Reshaping a Small Helical Binder for a Nocardia Carboxymuconolactone Decarboxylase

The target is a carboxymuconolactone decarboxylase from Nocardia. Its sequence, which may represent one domain of the protein, is: MEARFKLFGNTVTTSFVKRLTMASKVVDESTLPEATYELVKIRASQINGCGYCTDMHTKDAAHAGESTVRINLVAAWREATVFTEPERAALALTEEATRLADGGHVSESTWEQIRKHYDDDQIGALLAAIAMINAWNRLNAIARTPAGDYVPGQWA

The starting design is a helical minibinder of 68 residues: MTEEDMEDLFRMLKRALRRGGRAFRRFRRSLLSRVQDDEDLVRLYKFIKEQGSEYEDAFDRFLYNMYM

Predicted complex (target, then binder):
Amino acid sequence: MEARFKLFGNTVTTSFVKRLTMASKVVDESTLPEATYELVKIRASQINGCGYCTDMHTKDAAHAGESTVRINLVAAWREATVFTEPERAALALTEEATRLADGGHVSESTWEQIRKHYDDDQIGALLAAIAMINAWNRLNAIARTPAGDYVPGQWA
Amino acid sequence: MTEEDMEDLFRMLKRALRRGGRAFRRFRRSLLSRVQDDEDLVRLYKFIKEQGSEYEDAFDRFLYNMYM
Repeated sequence: MEARFKLFGNTVTTSFVKRLTMASKVVDESTLPEATYELVKIRASQINGCGYCTDMHTKDAAHAGESTVRINLVAAWREATVFTEPERAALALTEEATRLADGGHVSESTWEQIRKHYDDDQIGALLAAIAMINAWNRLNAIARTPAGDYVPGQWA
Repeated sequence: MTEEDMEDLFRMLKRALRRGGRAFRRFRRSLLSRVQDDEDLVRLYKFIKEQGSEYEDAFDRFLYNMYM
């Protein structure tokens, strides 16, 4: 399977993705826990059906020490016993904000849990994280970037 | 970006693919020092694509790692 469009073979998409990467640094520099950021990226990528992003972020999470059971249960987190209440709030927010077209907006109960567990700077990071991963999901899903061959740290 | 720059960067990419590690960091540093704008990067991409699909695939994955 080959991508239908090469993001780095075109000036517009190259310029866009470089700026998107710079914008993503705000999350990396925030106090949002790295494990939570990876869960957000995995869940949005699963919902949007982005194979490349799912491949990358599940492997990056594992490389950083995330357990197989937590990675495999992200899609079914409501029934899982392995996520903290803050993590469950972040996953709920991610689902609702990724599925805007399919239903209601972010519910008041989800927002209350977010306010309970995260300070304003962490909430800002969650908003940025969700917006960013959804943008990457769209780029790669439209381009049909192949999944399966990602290797964490290969270029370090 | 000159054709000589692209040929040199391609040689460095090939070395990095064989050796890994430090060779990739050297390639990354040299790439960033020679690429002045996005048009340079796309021109280099197309040059590497002409060298073979395995090199295009490797460079594409490298760029994804650098920017994703």

The site on the target includes a loop running from K6 to N10 and a helical stretch bearing T11, T14, S15, K18, R19 and T21. It also takes in the helical residues Y52, M56, W136 and N140, the loop residue T145, and a tail ending in Q154, W155 and A156. The complexes described here are modeled and the binding outcomes are predicted from them, so neither is a measurement. Each round applies one or more mutations to the running best, at first the starting design, and compares the variant with it.

Round 1 introduces L17F+F24W+R61Y+L63F. In the starting binder, F24 rests against target W155, L17 and R61 graze the same tryptophan, and L63 lies against target F8. For this variant, binding to the target probably deteriorates, and the mutations are dropped. The model cannot place the variant with confidence, so there are no new contacts to interpret. Several bulky rings added together may crowd the interface, but no single mutation can be blamed.

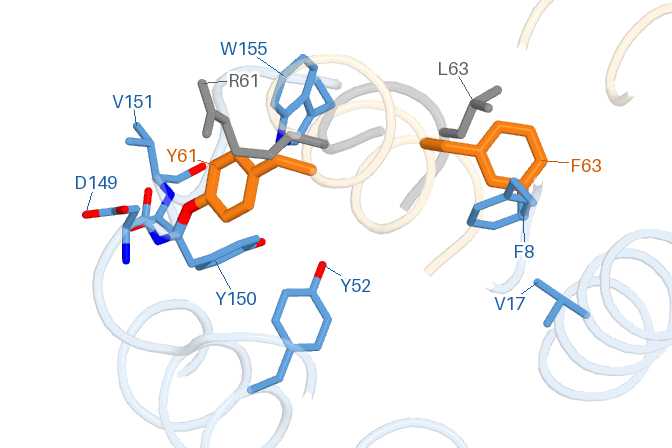
R61Y and L63F, with old side chains in gray, new ones in orange, and target residues including F8, D149 and W155 in blue. Each close-up shows one of several predicted models, with close polar atoms joined by dashes; the discussion ignores those that don't recur across predictions.

Round 2 tests E4A+R61K+Y64R+M68Q. Binder E4 has no steady partner on the target, and R61 only brushes target W155. Binder Y64 lies against target L7, F8, Y52 and T145 and hydrogen bonds to N140 and T145, while binder M68 meets target Y52, M56 and W136. The model suggests that the set leaves affinity about where it was, so the starting design stays. K61 forms a salt bridge with target D149, and Q68 trades contact with target Y52 for a hydrogen bond to N140. R64 lacks the tyrosine's hydrogen bonds and its contact with target L7, and binder V42 loses target T11. The gains and losses may cancel.

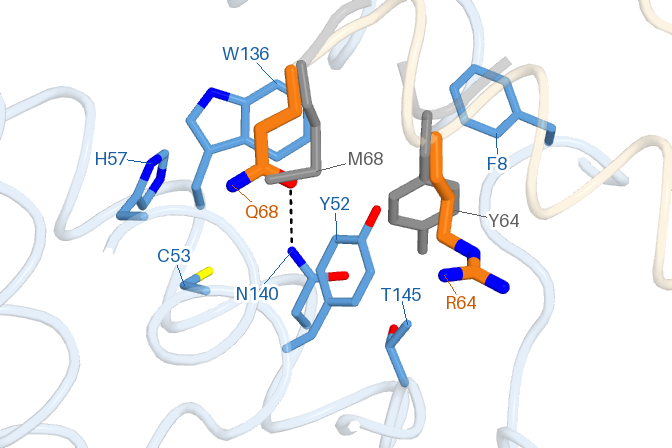
M68Q and Y64R beside target F8, Y52, W136, N140 and T145.

Round 3 makes E39F+Y45F+L63I+Y67R. On binder helix 3, E39 touches target T11 and Y45 covers target F8 and G9. On helix 4, L63 and Y67 both meet target F8, and Y67 also contacts target K18 and makes a backbone hydrogen bond to T21. Predicted binding with these mutations worsens, and they are set aside. No reliable bound arrangement emerges. An arginine near target K18 could be repelled, although the other mutations may matter as much.

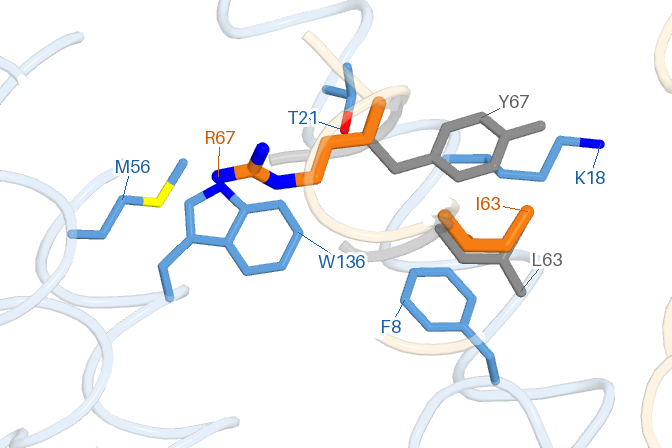
Y67R and L63I, laid onto the earlier design's pose, near target F8, K18 and T21.

Round 4 combines F24L+E56D+L63K+Y67W. Binder F24 contacts target W155, binder E56 skims target K6, and binder L63 and Y67 share target F8. The variant's affinity probably sinks far below the running best, which is retained. The model finds no convincing placement. Setting a charged lysine against a phenyl ring in place of leucine may be costly, and tryptophan may fit the tyrosine's space poorly, but this round cannot separate the causes.

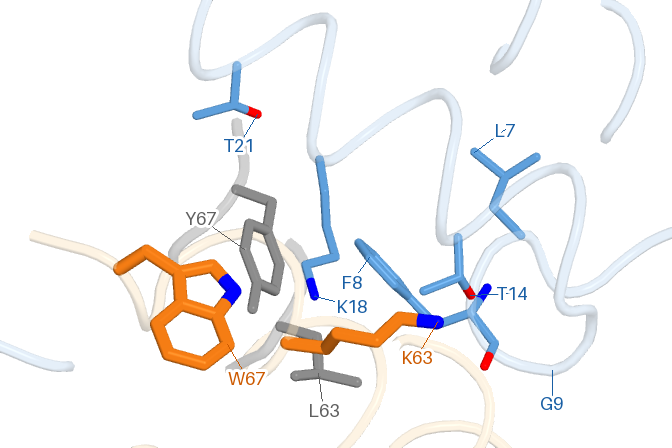
Y67W and L63K, laid onto the earlier design's pose, near target L7, F8, K18 and T21.

Round 5 makes the single mutation D38N in helix 3. The aspartate sits against target T14, S15 and K18, hydrogen bonds to S15, and forms salt bridges with K18 and R19. For the D38N variant, binding to the target probably deteriorates, so D38 stays. The variant has no dependable pose. Because asparagine keeps nearly the same shape while giving up the charge, the likely loss is attraction to the target's lysine and arginine.

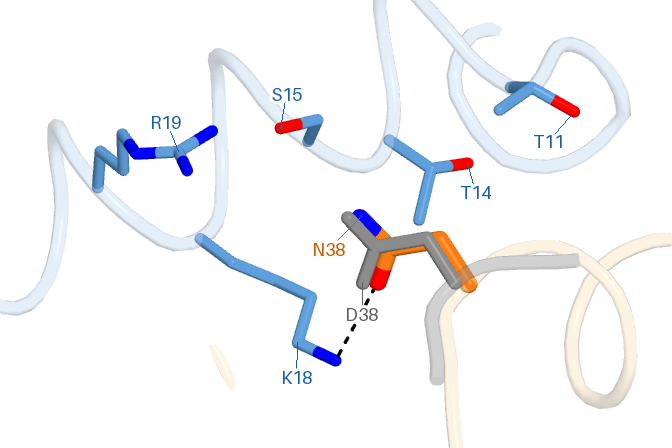
D38N beside target T14, S15, K18 and R19.

Round 6 tests L41I+Y64R+N65S+M68Q. Binder L41, in helix 3, just reaches target T14, and N65, in helix 4, touches target W155. Binder Y64 and M68 both lie against target Y52, with the binder's tyrosine hydrogen bonded to target N140 and T145. The model suggests that these mutations leave affinity higher than before, and the variant becomes the running best. I41 now fits against target T14 and K18. R64 keeps the hydrogen bonds while losing target L7 and F8, and S65 and Q68 keep their predecessors' partners. Since Y64R+M68Q also appears in round 2 without a net gain, the closer fit of I41 is a plausible contributor, though its effect is not isolated.

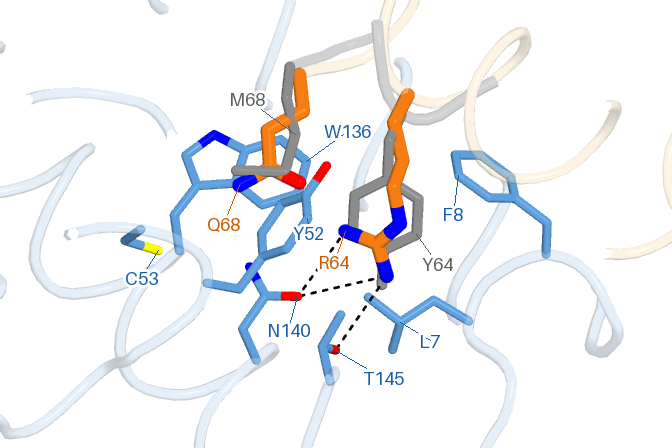
Y64R and M68Q among target F8, Y52, W136, N140 and T145.

Round 7 tries E3Q in helix 1, where the glutamate makes no lasting contact with the target. Predicted binding with E3Q roughly holds, and the mutation is not kept. The glutamine finds no partner either. A hydrogen bond appears between binder E39 and target T11, apparently with little effect.

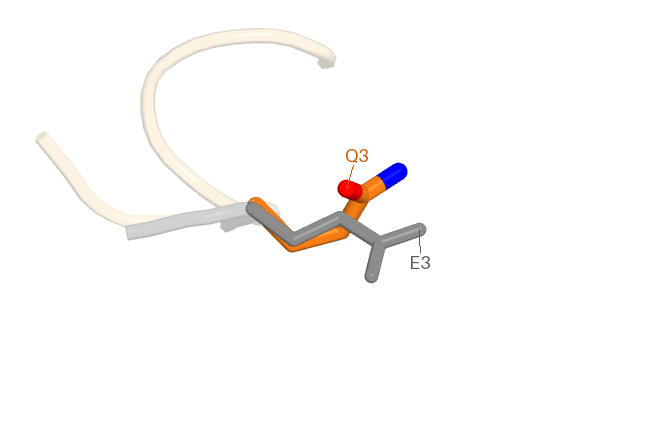
E3Q, with no target residue close enough to be drawn.

Round 8 applies Q68E to the binder's last residue, which nestles against target Y52, M56 and W136. The Q68E variant's affinity probably sinks below the running best, and glutamine stays. The glutamate still meets target M56 and W136 but loses Y52. These largely nonpolar neighbors presumably accept a neutral amide more readily than a carboxylate, which is costly to remove from water.

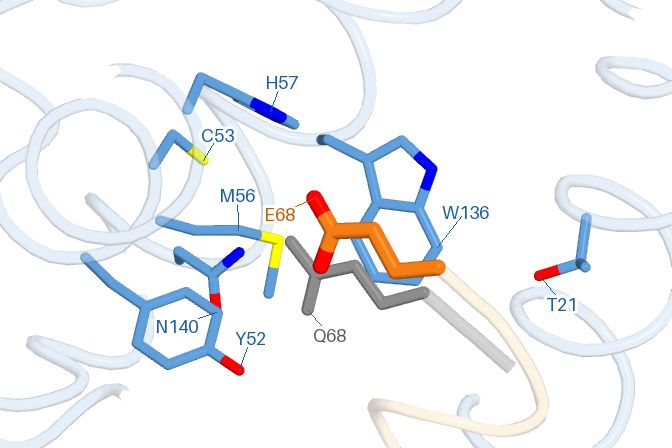
Q68E beside target Y52, M56, W136 and N140.

Round 9 makes D38L, replacing the aspartate that hydrogen bonds to target S15 and pairs with K18 and R19. For the D38L variant, binding to the target probably deteriorates sharply, and the mutation is discarded. The model gives no trustworthy complex. Leucine offers neither charge nor side-chain hydrogen bonding, which may be why it fares worse against its parent than asparagine does in round 5.

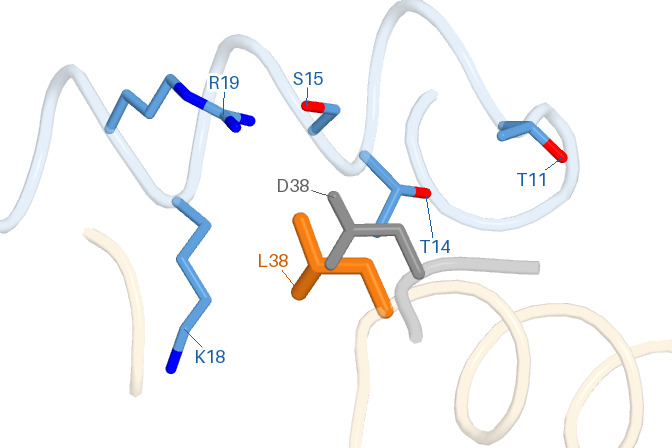
D38L beside target T14, S15, K18 and R19.

Round 10 tests Y67N near the end of helix 4. The tyrosine lies against target F8 and K18 and has a backbone hydrogen bond to T21. The model suggests that Y67N leaves affinity lower than before, so tyrosine remains. The asparagine touches target F8 and hydrogen bonds to T21, but no longer reaches K18. Nearby, binder R64 gains target F8 while losing its hydrogen bonds to N140 and T145, and binder Q68 loses target Y52. The tyrosine ring may therefore help seat this whole end of the binder.

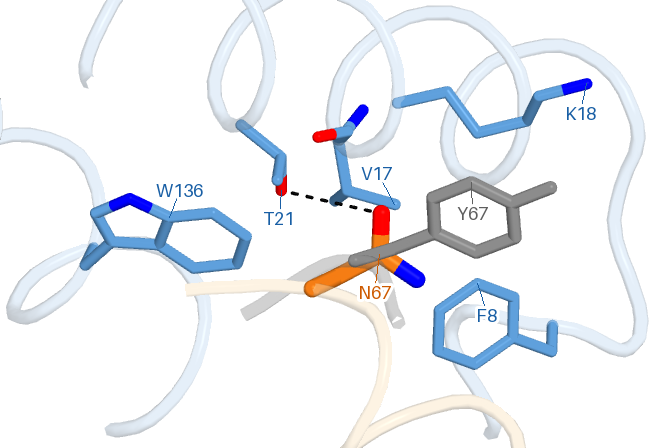
Y67N near target F8, K18 and T21.

Round 11 tries F24Y in helix 2, where the phenylalanine leans on target W155. Predicted binding with F24Y worsens, and it is not adopted. The tyrosine keeps that contact and adds a hydrogen bond to target Q154, while binder R64 gains target F8. These contacts do not explain the decline, a reminder that an extra hydrogen bond need not be a net benefit.

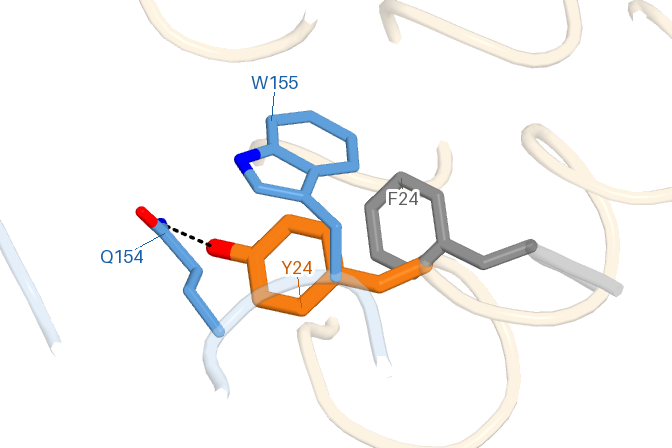
F24Y beside target Q154 and W155.

Round 12 introduces L31F, also in helix 2, at a leucine with no steady target contact. The L31F variant's affinity probably rises above the running best, and the mutation is carried forward. The phenylalanine makes no steady contact either. Binder E39 gains a hydrogen bond to target T11, but the same bond brings no clear benefit in round 7. Better packing within the binder is possible, though the contacts leave the cause open.

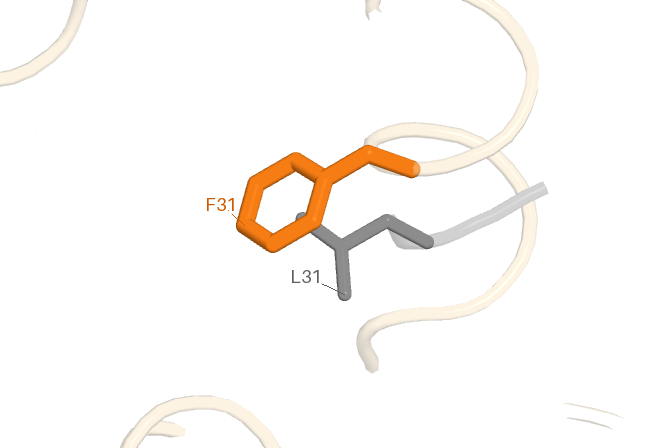
L31F, with no target residue near enough to appear.

Round 13 makes D5E in helix 1, where the aspartate has no regular partner on the target. For the D5E variant, binding probably persists about unchanged, and D5 is retained. The glutamate also stays out of the interface, so a slightly longer side chain of the same charge presumably has little to alter.

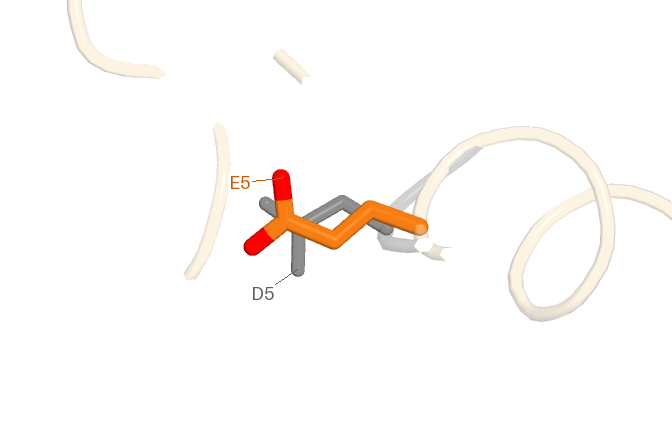
D5E, with no target residue within drawing distance.

Round 14 tests F24E. In the running best, the phenylalanine touches both Q154 and W155 of the target. The model suggests that F24E leaves affinity about where it was, and the running best stands. The glutamate keeps both contacts and hydrogen bonds to target Q154, and binder A16 comes against target W155. An aromatic ring thus seems dispensable at this position.

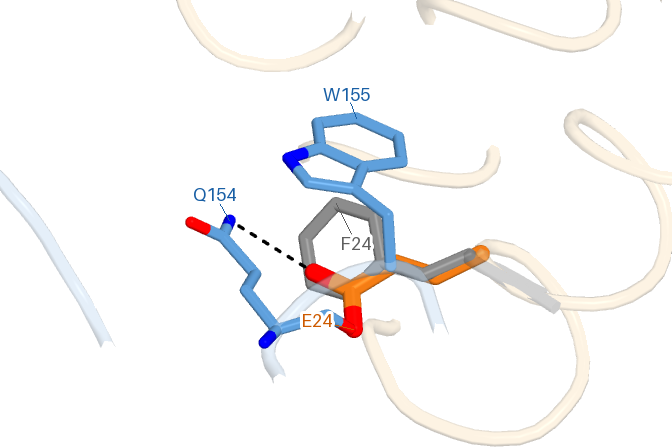
F24E beside target Q154 and W155.

Round 15 tries R25M at the next position of helix 2, where the arginine rests on the target's terminal A156. Predicted binding with R25M more or less holds, and arginine stays. The methionine only grazes that alanine, which suggests that the contact contributes little.

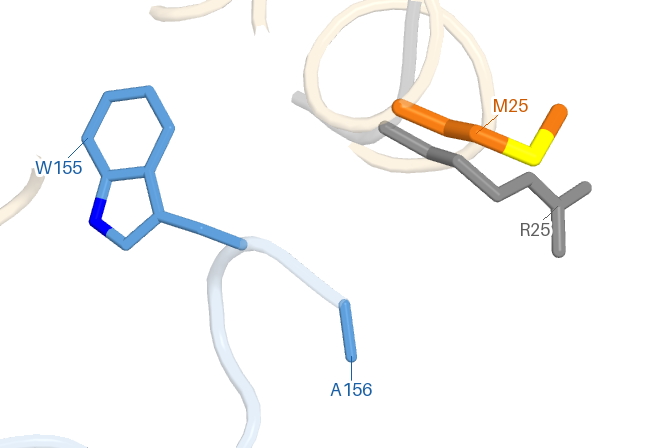
R25M near target W155 and A156.

Round 16 makes F24V, again replacing the ring that meets target Q154 and W155. The F24V variant's affinity probably rises above the running best, and valine is carried forward. It gives up target Q154 but keeps W155, which binder L17 now contacts as well. A compact nonpolar side chain may let helix 1 approach the tryptophan. That reading fits the decline with the larger tyrosine and the even result with glutamate, which admits binder A16 but brings a charge. F24W and F24L appear only among other mutations, so neither tests the idea.

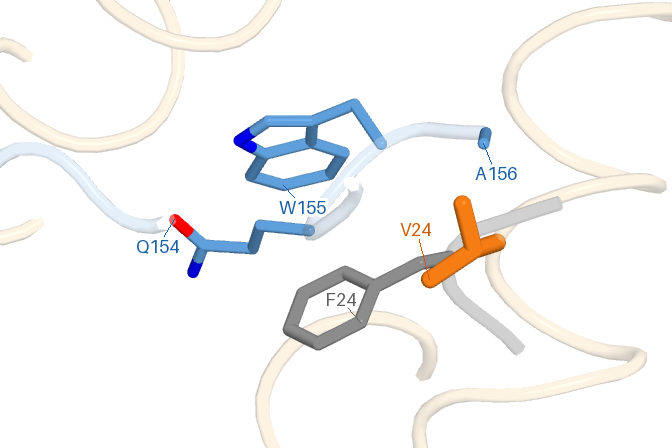
F24V beside target Q154, W155 and A156.

Round 17 tests Q68M, restoring the binder's original last residue. The glutamine touches target Y52, M56 and W136 and has a backbone hydrogen bond to T21. For the Q68M variant, binding to the target probably deteriorates, so glutamine is kept. Methionine preserves the backbone bond but loses target M56, and binder R64 loses the contact with target F8 that it has in the running best. Together with round 8, this suggests that a neutral amide fits here better than either an acid or a more hydrophobic chain.

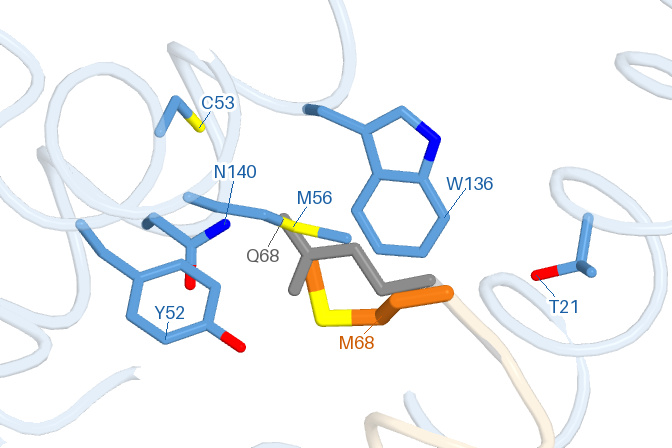
Q68M among target T21, Y52, M56 and W136.

Round 18 introduces M66L in helix 4, where the methionine makes only glancing contact with target T21. The model suggests that M66L leaves affinity much where it was, and the mutation is not taken up. Leucine touches the threonine just as lightly, so the two nonpolar side chains seem interchangeable here.

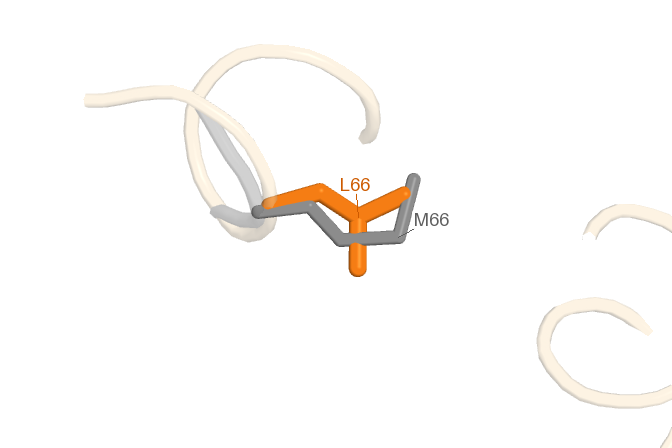
M66L, with no target residue close enough to be shown.

Round 19 makes R61S in helix 4, where the arginine lightly brushes target D149 and W155. Predicted binding with R61S improves, and the variant becomes the running best. The serine hydrogen bonds to target W155, and binder D38 regains contact with target T14. A short hydroxyl side chain may make a well-defined bond where a long, flexible one contributes little. The earlier tyrosine and lysine at this position come with other mutations and cannot be judged alone.

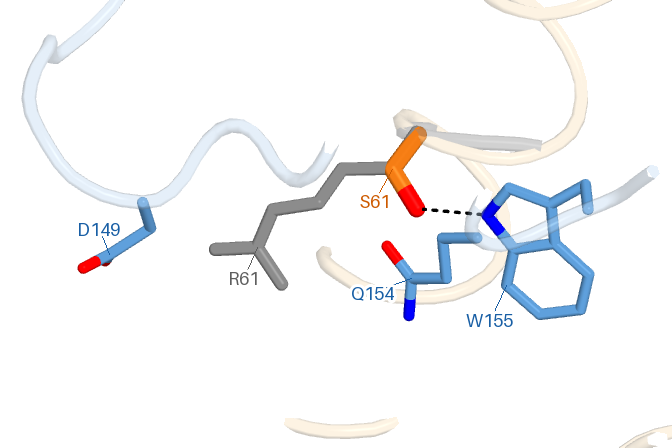
R61S beside target D149, Q154 and W155.

The best design overall carries F24V+L31F+L41I+R61S+Y64R+N65S+M68Q and is predicted to bind far better than the starting design, with a confidently modeled interface. Its sequence is: MTEEDMEDLFRMLKRALRRGGRAVRRFRRSFLSRVQDDEDIVRLYKFIKEQGSEYEDAFDSFLRSMYQ

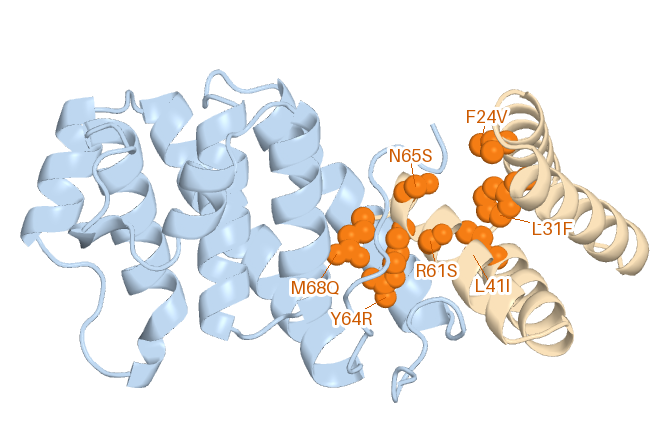
The whole final complex, with the target in pale blue, the binder in pale orange, and side chains that differ from the start as orange spheres.

Against the target helix bearing S15, K18 and R19, the predictions favor a negative charge at binder position 38. Aspartate there hydrogen bonds to target S15 and forms a salt bridge with K18, while binder I41 lies alongside on target T14 and K18. Around target F8, the favored design keeps the aromatic and aliphatic side chains of binder Y45, L63 and Y67. Only position 67 among these is tested alone, and there tyrosine is preferred to asparagine.

At the target patch formed by Y52, M56 and W136, the predictions favor a neutral glutamine at binder position 68, accompanied in the best design by an arginine at 64 that hydrogen bonds to target N140 and T145. Around target W155 they favor small side chains, with valine at binder position 24 and a hydrogen-bonding serine at 61, while binder L13, L17, F62 and S65 surround the ring. They also favor phenylalanine at binder position 31, although it has no steady target contact.

The changes to avoid, according to the predictions, are removing the binder's charge at 38, shrinking 67 to asparagine, placing glutamate or methionine at 68, and using tyrosine at 24. Every combination that alters binder L63 also fares badly, though that position's own share is unknown. The substitutions tried at binder positions 3, 5, 25 and 66 make little predicted difference.